An arginine on one strand of a bacterial tRNA-binding protein, the target here, sits between two acidic side chains of the starting antibody Fv. All structures and changes in binding below are predicted by computation, and none is measured.

Target: MAIDFDQFLAVDMRVGRVAAVEEFPQARKPAWKLTIDFGPEIGVKRSSAQITNYGREELEGRLVVAVVNFPPRQIGPSMSEVLCLGASDEEGQIILLEPRSDVPLGARVE

Starting Fv: VH: QVQLQQSGAELSKPGASVKMSCKASGYTFDYFWMHWIKQRPGQGLEWIGYIIFENGNTEYNQNFKDKATLTADKSSSTAYMELSSLTSEDSAVYYCARVDDESDYWGQGTTLTVSS VL: DIQLTQSPSSLAVSAGDNVTMSCKSSQSLFDLEVRQSLLAWYQQKPGQSPKLLIYWASERHSGVPDRFTGSGSGTDFTLTISRVQVEDLAIYYCHQGLIYLTFGGGTKLEIK

The two are predicted to dock like this:
């Protein structure tokens, strides 16, 4: 089904940098708790993601793409403010999207 | 063990305001969200809104934006709901609840009766 | 807003019967972060607070008898109670936690 350009613009996708990665032992499926810096306008946001196929050190400092305009949700004892974007590989693991080169934090995906 | 203890029953007159409380104990989570839900006699559950204790942020069902005001006292782990301009339609049991994707905890309910 | 439509609004059955009730959502309840449908079933007995039966559409909450079975994904969900017992007299609500909270209108189960 085709979409309108306004529908595309309604999804606010931004580039951020993973500032912290924390264990999430309460999660029933393996997941990390992420703190992500989206620059001075948007600020720092929290999320969780089932991406333990990445180690902590692989994630820290990494650029990610996330949708930033969902309402926050309570995921277990944690708050989730953004949705990090990725695609599933053949084994069902989420492979994160990222810019191929540096862009400013908070850059809007076009 | 998480417990939500709500304040006692209220009897009020039309046009007045009422403030009820929900005290949480046994809570060890990073963030503390409190939902409020209305249930009129013989009727279903209606979401009022939530408050986040850590920053005071609220969201309301549109039907309750001019009716309910949610506040919280972080130091006492107590959430409050004030209902204003009471009418007979506000007579109901009001629940506080903590809800996440795999668990919930509900208070025992506070019964509000608005009578002329 | 996400709307949840439950059917039927009420049922009357004999003890020992199997019952099925439906909850339909106006949009998908699948959450990409936890990769689960954020649909729950609650039981509310007369005079009591609601109690969680099923979360993630099909996972039984601790202490819930295995005669309660949740199924479905996306927009269409079903609660099945096998070998209904007298203590199952209640109103059953579906609830979504994907965008704020929404409750279905409920299905009242009566035992003849």
């Amino acid at each position: 089904m085709a979409i309108d350009f306004d529908q595309f613009l309604a999804v606010d996708m931004r580039v951020g940098r993973v500032a912290a990665v924390e264990e999430f032992p309460q999660a029933r499926k393996p997941a990390w708790k992420l703190t992500i810096d989206f620059g001075p306008e948007i600020g720092v946001k929290r999320s969780s993601a089932q991406i333990t196929n990445y180690g902590r050190e692989e994630l820290e400092g990494r650029l990610v793409v996330a949708v930033v305009n969902f309402p926050p949700r309570q995921i277990g004892p944690s708050m989730s403010e953004v949705l990090c974007l990725g695609a599933s590989d053949e084994e069902g693991q989420i492979i994160l999207l990222e810019p191929r080169s540096d862009v400013p934090l908070g850059a809007r995906v076009e | 063990q998480v417990q939500l203890q709500q304040s006692g029953a209220e009897l009020s007159k039309p046009g007045a305001s009422v403030k009820m409380s929900c005290k949480a104990s046994g809570y060890t989570f990073d963030y503390f969200w409190m939902h409020w839900i209305k249930q009129r006699p013989g009727q279903g559950l209606e979401w009022i809104g939530y408050i986040i204790f850590e920053n005071g942020n609220t969201e309301y069902n549109q039907n309750f934006k001019d009716k309910a005001t949610l506040t919280a006292d972080k130091s006492s782990s107590t959430a409050y709901m004030e209902l204003s301009s009471l009418t007979s339609e506000d007579s109901a049991v009001y629940y506080c609840a903590r809800v996440d994707d795999e668990s919930d905890y509900w208070g025992q309910g506070t019964t509000l009766t608005v009578s002329s | 807003d996400i709307q949840l439509t439950q059917s039927p609004s009420s049922l009357a059955v004999s003890a020992g019967d199997n019952v099925t009730m439906s909850c339909k959502s106006s949009q998908s309840l699948f959450d990409l972060e936890v990769r689960q449908s954020l649909l729950a079933w609650y039981q509310q007995k007369p005079g009591q607070s609601p109690k969680l039966l099923i979360y993630w559409a099909s996972e039984r909450h601790s202490g819930v008898p295995d005669r309660f079975t949740g199924s479905g994904s996306g927009t269409d969900f079903t609660l099945t109670i096998s070998r209904v017992q007298v203590e199952d007299l209640a109103i059953y609500y579906c609830h979504q936690g994907l965008i704020y909270l929404t409750f279905g209108g409920g299905t009242k189960l009566e035992i003849k």

Numbering is sequential along each chain. Binder residues are marked VH or VL, and unmarked ones are the target's. Each round mutates the template, the best design so far.

## Round 1

Isoleucine goes in place of VH Tyr31, which hydrogen-bonds to Arg46 and touches Met79, and tyrosine in place of VH Phe32, which has no steady contact. The result is a predicted gain and a new template. VH Ile31 touches Pro77 and bonds through its backbone to Gln74, while VH Tyr32 lies against Gln74, Gly76 and Pro77. Covering this turn probably outweighs losing Arg46.

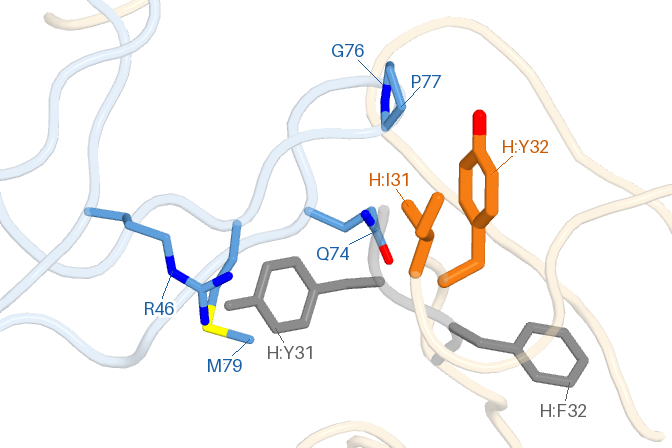
Isoleucine at VH 31 and tyrosine at VH 32 near Arg46, Gln74 and Pro77, with old side chains gray, new ones orange and target residues blue. In every panel, a dashed line is a polar contact in that particular model; the description keeps to bonds found in a majority of the models.

## Round 2

This round puts histidine in place of VH Ile31 (on Gln74 and Pro77), tyrosine in place of VH Asp100 (on Gln74 and Gly76) and isoleucine in place of VL Leu32 (on Leu83). Binding is predicted to weaken sharply. No reliable pose emerges, so contacts cannot explain the loss.

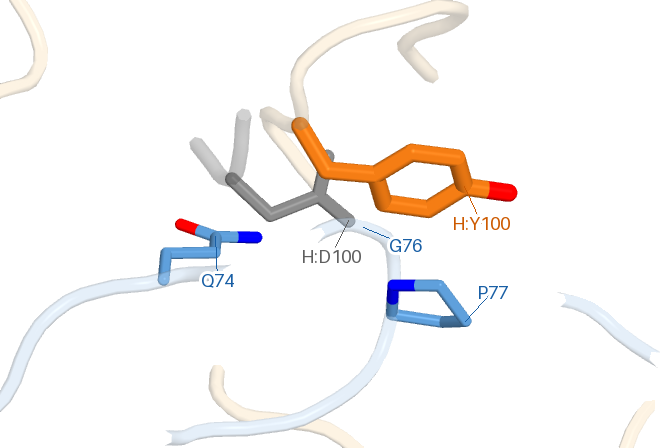
Tyrosine in place of VH Asp100, with Gln74, Gly76 and Pro77.

## Round 3

The mutations are valine in place of VL Leu32, serine in place of VL Val34 and threonine in place of VL Gln36. The old residues touch Leu83, Gln50 and Ile75, and marginally Lys29, respectively. A large predicted loss follows. VL Val32 still reaches Leu83 and VL Thr36 holds nothing steadily. VL Ser34 keeps the backbone bond to Gln50 but leaves Ile75, so reduced hydrophobic cover may contribute.

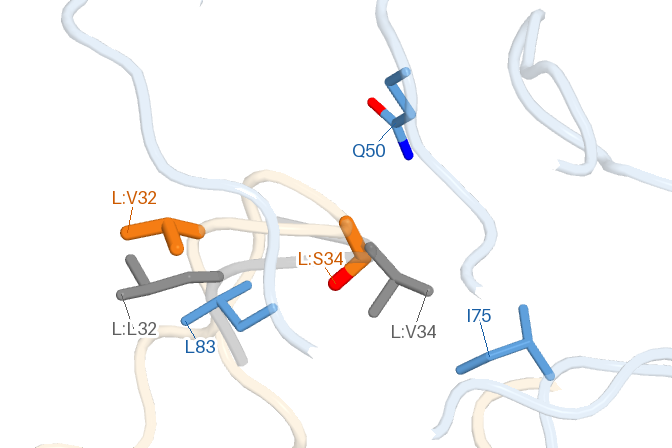
Serine at VL 34 and valine at VL 32, with Gln50, Ile75 and Leu83.

## Round 4

Aspartate goes in place of VL Gln36, which grazes Lys29, and threonine in place of VL Gly97, which grazes Arg73. The pair is predicted to strengthen binding and is carried forward. VL Asp36 forms a salt bridge with Lys29, and VL Arg35 gains a backbone bond to the same lysine. With VL Thr97 still barely involved, charge pairing is the likelier explanation.

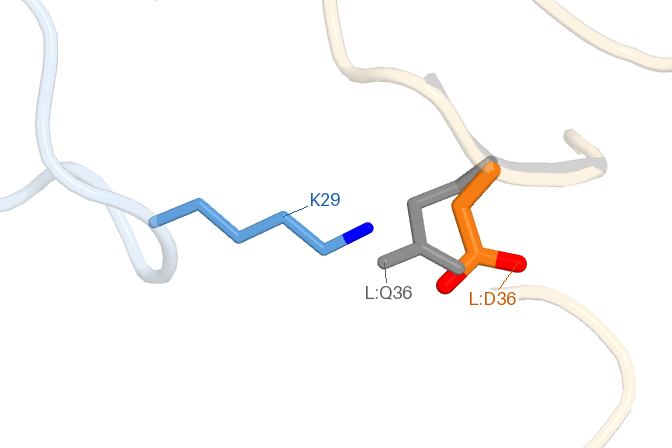
Aspartate in place of VL Gln36, with Lys29.

## Round 5

Alanine goes in place of VH Trp33, which spans Pro72, Arg73, Gln74 and Met79. With it come phenylalanine in place of VH Asp101 (on Ile75 and the Gly76 backbone) and leucine in place of VL Tyr100 (on Pro71). Predicted binding weakens. VH Ala33 keeps only a backbone bond to Gln74, and the other two lose steady contact. Any of these losses could matter.

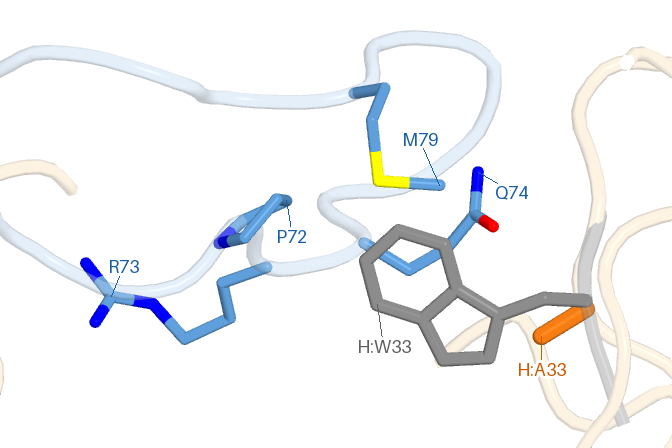
Alanine in place of VH Trp33, with Pro72, Arg73, Gln74 and Met79.

## Round 6

Histidine is tried in place of VH Tyr32, which covers Gln74, Gly76 and Pro77, and glutamate in place of VL Thr97, at the edge of Arg73. The outcome is a predicted loss. VH His32 only brushes Gln74, and VL Glu97 finds no salt bridge. The smaller ring probably covers the turn less well.

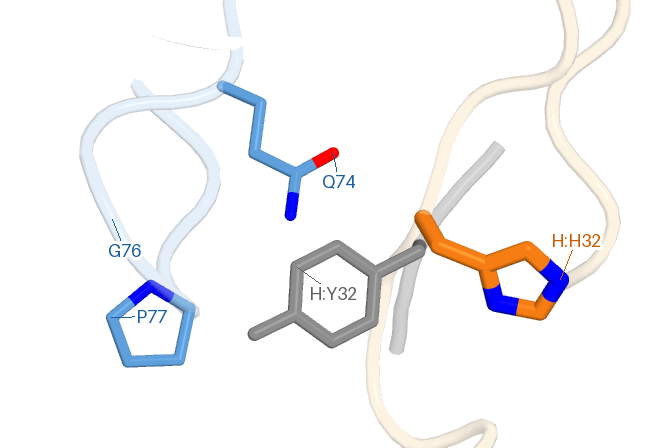
Histidine in place of VH Tyr32, with Gln74, Gly76 and Pro77.

## Round 7

Phenylalanine goes in place of VH Ile31 (on Gln74 and Pro77), asparagine in place of VH Asp100 (on Gln74 and Gly76), and serine in place of VL Arg35 (on Lys29, Gln50, Gly92 and Ile94). Together they are predicted to weaken binding. VH Asn100 adds a bond to the Gly76 backbone, but VH Phe31 leaves Pro77. VL Ser35 bonds to Gln50 yet misses Gly92 and Ile94, and the neighboring Lys29 salt bridge disappears. The lost contacts seem to outweigh the new ones.

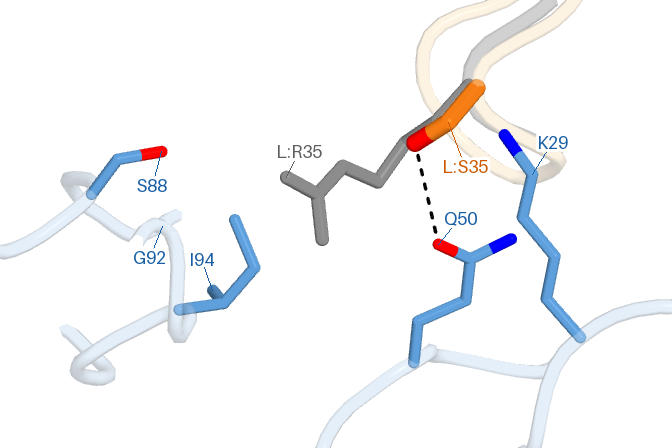
Serine in place of VL Arg35, with Lys29, Gln50, Gly92 and Ile94.

## Round 8

Aspartate goes in place of VH Trp33, which spans Pro72 to Gln74 and Met79, and lysine in place of VH Asn57, which has no steady partner. The predicted loss is large. The pose shifts, with VH Asp33 on Ser78 and Met79, and VH Lys57 pairing with Glu81 but close to the like-charged Lys45. VH residues 31 to 33 all let go of Gln74, a likely cost.

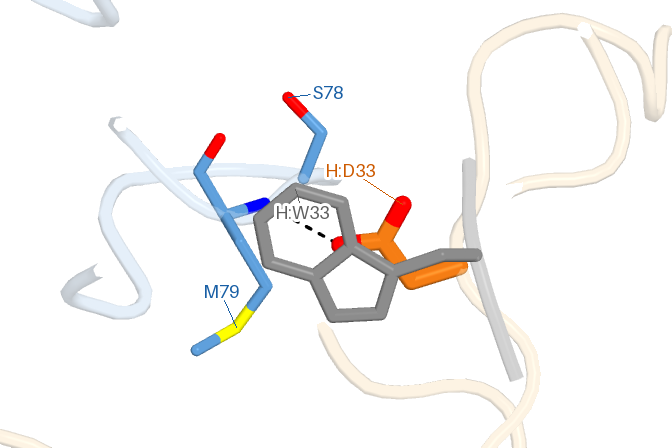
Aspartate in place of VH Trp33, with Ser78 and Met79, the old binder laid onto the new pose.

## Round 9

The mutations are glutamine in place of VH Ile52 (on Met79), leucine in place of VH Asp100 (on Gln74 and Gly76) and isoleucine in place of VL Asp31 (salt-bridged to Arg73). Predicted binding falls steeply. VH Gln52 leaves Met79, and VL Ile31 touches Arg73 without balancing its charge. VH Leu100 keeps the old contacts, but VH Tyr32 comes off the turn, perhaps crowded out.

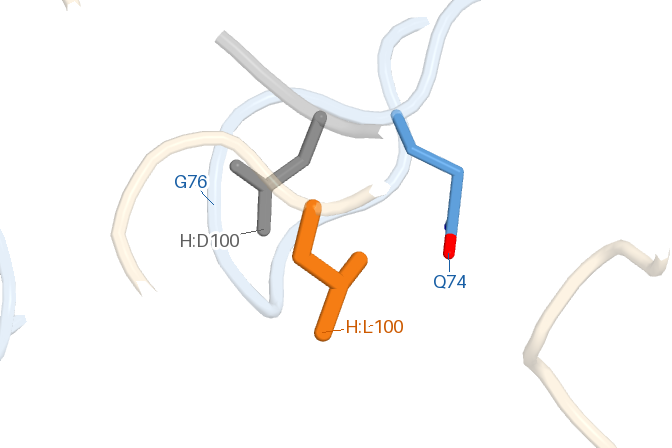
Leucine in place of VH Asp100, with Gln74 and Gly76.

## Round 10

Aspartate goes in place of VH Ile31 (on Gln74 and Pro77), serine in place of VH Trp33 (on Pro72 to Gln74 and Met79), and phenylalanine in place of VL Thr97 (grazing Arg73). This brings a predicted gain and becomes the template. Both VH positions keep their backbone bonds to Gln74, and VL Phe97 now rests against it. VH Tyr50 bonds to the Pro72 backbone, VH Ile52 touches Pro72, and the VL Leu98 backbone bonds to Arg73. Removing the tryptophan may let these neighbors approach, but small residues there accompanied losses in rounds 5 and 8, so the combination gets the credit.

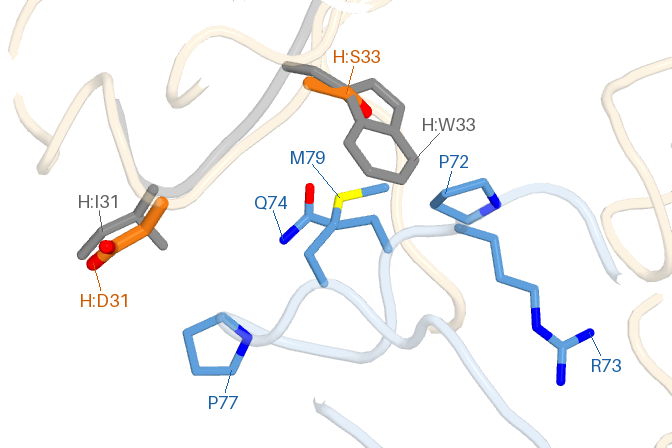
Serine at VH 33 and aspartate at VH 31, with Pro72, Gln74, Pro77 and Met79.

## Round 11

Proline goes in place of VH Tyr50, which bonds to the Pro72 backbone, and methionine in place of VL Glu33, which bonds to Ser48 and Ser80 and pairs with Arg73. They are predicted to weaken binding greatly. VH Pro50 loses contact, and VL Met33 lies against Arg73, Val82 and Leu83. Its nonpolar contacts probably cannot repay a lost salt bridge and hydrogen-bond network.

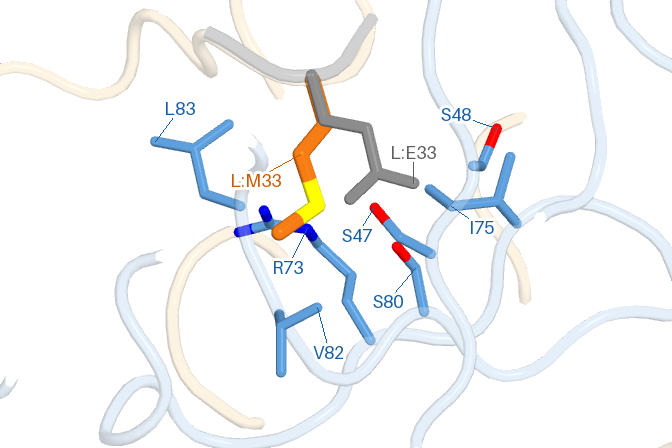
Methionine in place of VL Glu33, with Ser48, Arg73, Ser80, Val82 and Leu83.

## Round 12

Tyrosine is tried in place of VH Asp31, whose backbone bonds to Gln74, and tryptophan in place of VH Asp100, on Gln74 and Gly76. A large predicted loss results. VH Tyr31 trades Gln74 for Arg46. VH Trp100 adds contact with Ile75, but VH Asp101 loses both Ile75 and its backbone bond to Gln74. The bulky rings may disturb the close fit along this strand.

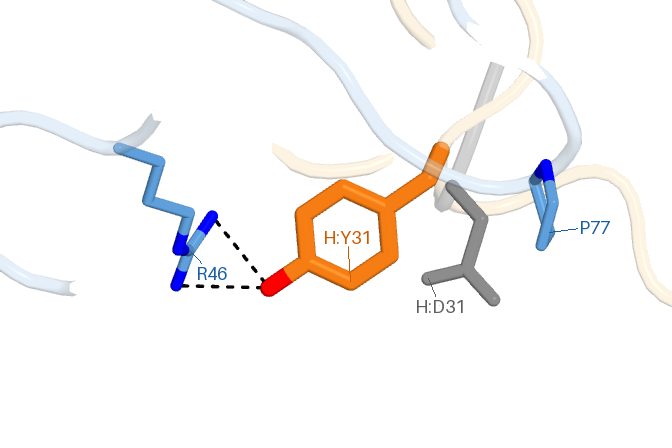
Tyrosine in place of VH Asp31, with Arg46 and Pro77.

## Round 13

Methionine goes in place of VH Ile52 (on Pro72 and Met79), histidine in place of VH Asp100 (on Gln74 and Gly76), and threonine in place of VL Arg35 (on Lys29, Gln50 and Ile94). Binding is predicted to be much weaker. The pose is too uncertain to show why, though a larger side chain at VH 100 again accompanies a large loss.

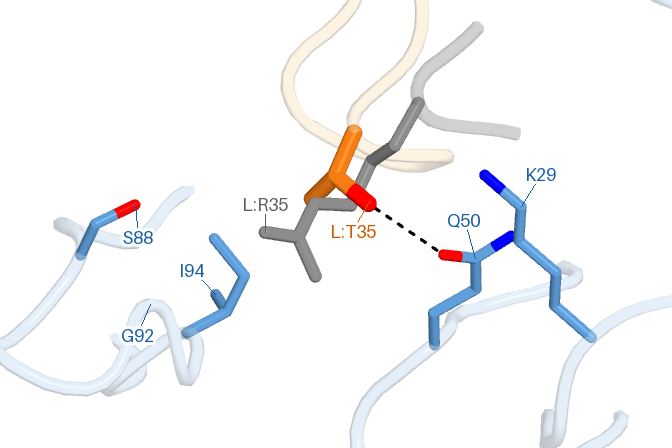
Threonine in place of VL Arg35, with Lys29, Gln50 and Ile94.

## Round 14

Asparagine goes in place of VH Ser33 and valine in place of VL Leu98, whose backbones bond to Gln74 and Arg73 respectively. Predicted binding is essentially unchanged, and the template stays. Both bonds survive, and VH Asn33 also touches Met79. Backbone contacts plausibly tolerate these modest side-chain changes.

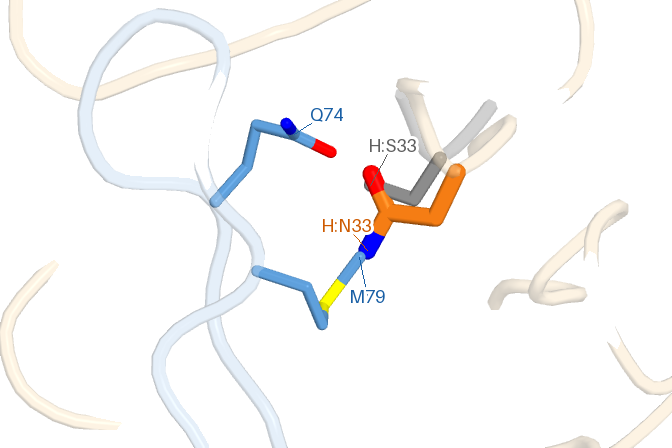
Asparagine in place of VH Ser33, with Gln74 and Met79.

## Round 15

Serine goes in place of VH Asp100 (on Gln74 and Gly76), and lysine in place of VL Arg35 (on Lys29, Gln50 and Ile94). Predicted binding holds about level, so the template is kept. VL Lys35 preserves all three contacts and VH Ser100 retains Gln74, although some contacts with Arg28 lapse elsewhere. Length at VL 35 and compactness at VH 100 may be enough.

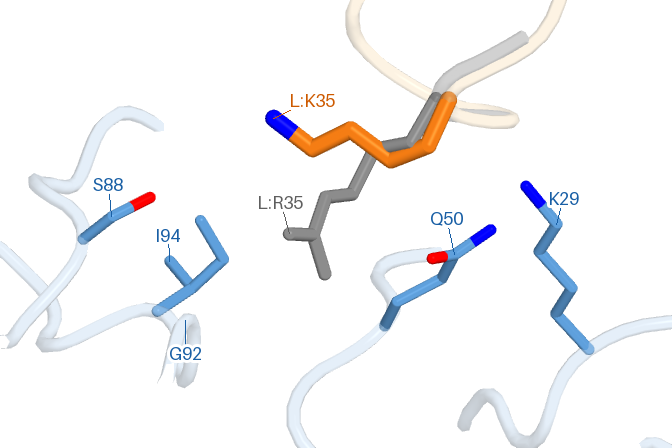
Lysine in place of VL Arg35, with Lys29, Gln50 and Ile94.

## The resulting design

The best design is that of round 10, with a large predicted gain over the start and a confidently modelled interface. It carries VH Asp31, Tyr32 and Ser33, and VL Asp36 and Phe97.

Final Fv: VH: QVQLQQSGAELSKPGASVKMSCKASGYTFDDYSMHWIKQRPGQGLEWIGYIIFENGNTEYNQNFKDKATLTADKSSSTAYMELSSLTSEDSAVYYCARVDDESDYWGQGTTLTVSS VL: DIQLTQSPSSLAVSAGDNVTMSCKSSQSLFDLEVRDSLLAWYQQKPGQSPKLLIYWASERHSGVPDRFTGSGSGTDFTLTISRVQVEDLAIYYCHQFLIYLTFGGGTKLEIK

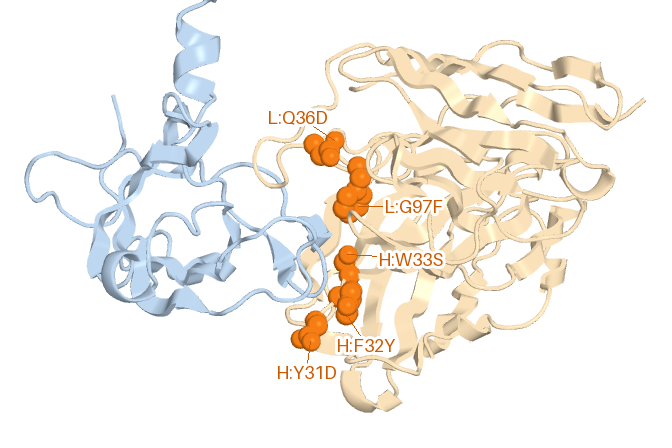
The whole final complex, target pale blue and binder pale orange, with side chains that differ from the start as orange spheres.

## What the target wants

The predictions favor a close fit along Pro71 to Pro77, though mutations always came in groups, so individual preferences are inferred. Gln74 takes backbone bonds from VH 31, 33 and 101, with aromatic cover from VH Tyr32 and VL Phe97. Serine or asparagine suits VH 33, and compact aspartate or serine suits VH 100. VH Tyr50, VH Ile52 and VL Tyr100 hold Pro71, Pro72 and Met79.

The basic residues favor well-placed acids: VL Asp31 and Glu33 for Arg73, VL Asp36 for Lys29, VL Glu59 for Arg28 and VH Glu54 for Arg46. Nonpolar VL Leu32 and Val34 cover Leu83 and Ile75, while a long arginine or lysine at VL 35 reaches Ile94.

The predictions argue against rings or leucine at VH 100, rings at VH 31, short side chains at VL 35, and nonpolar replacements for the acids around Arg73.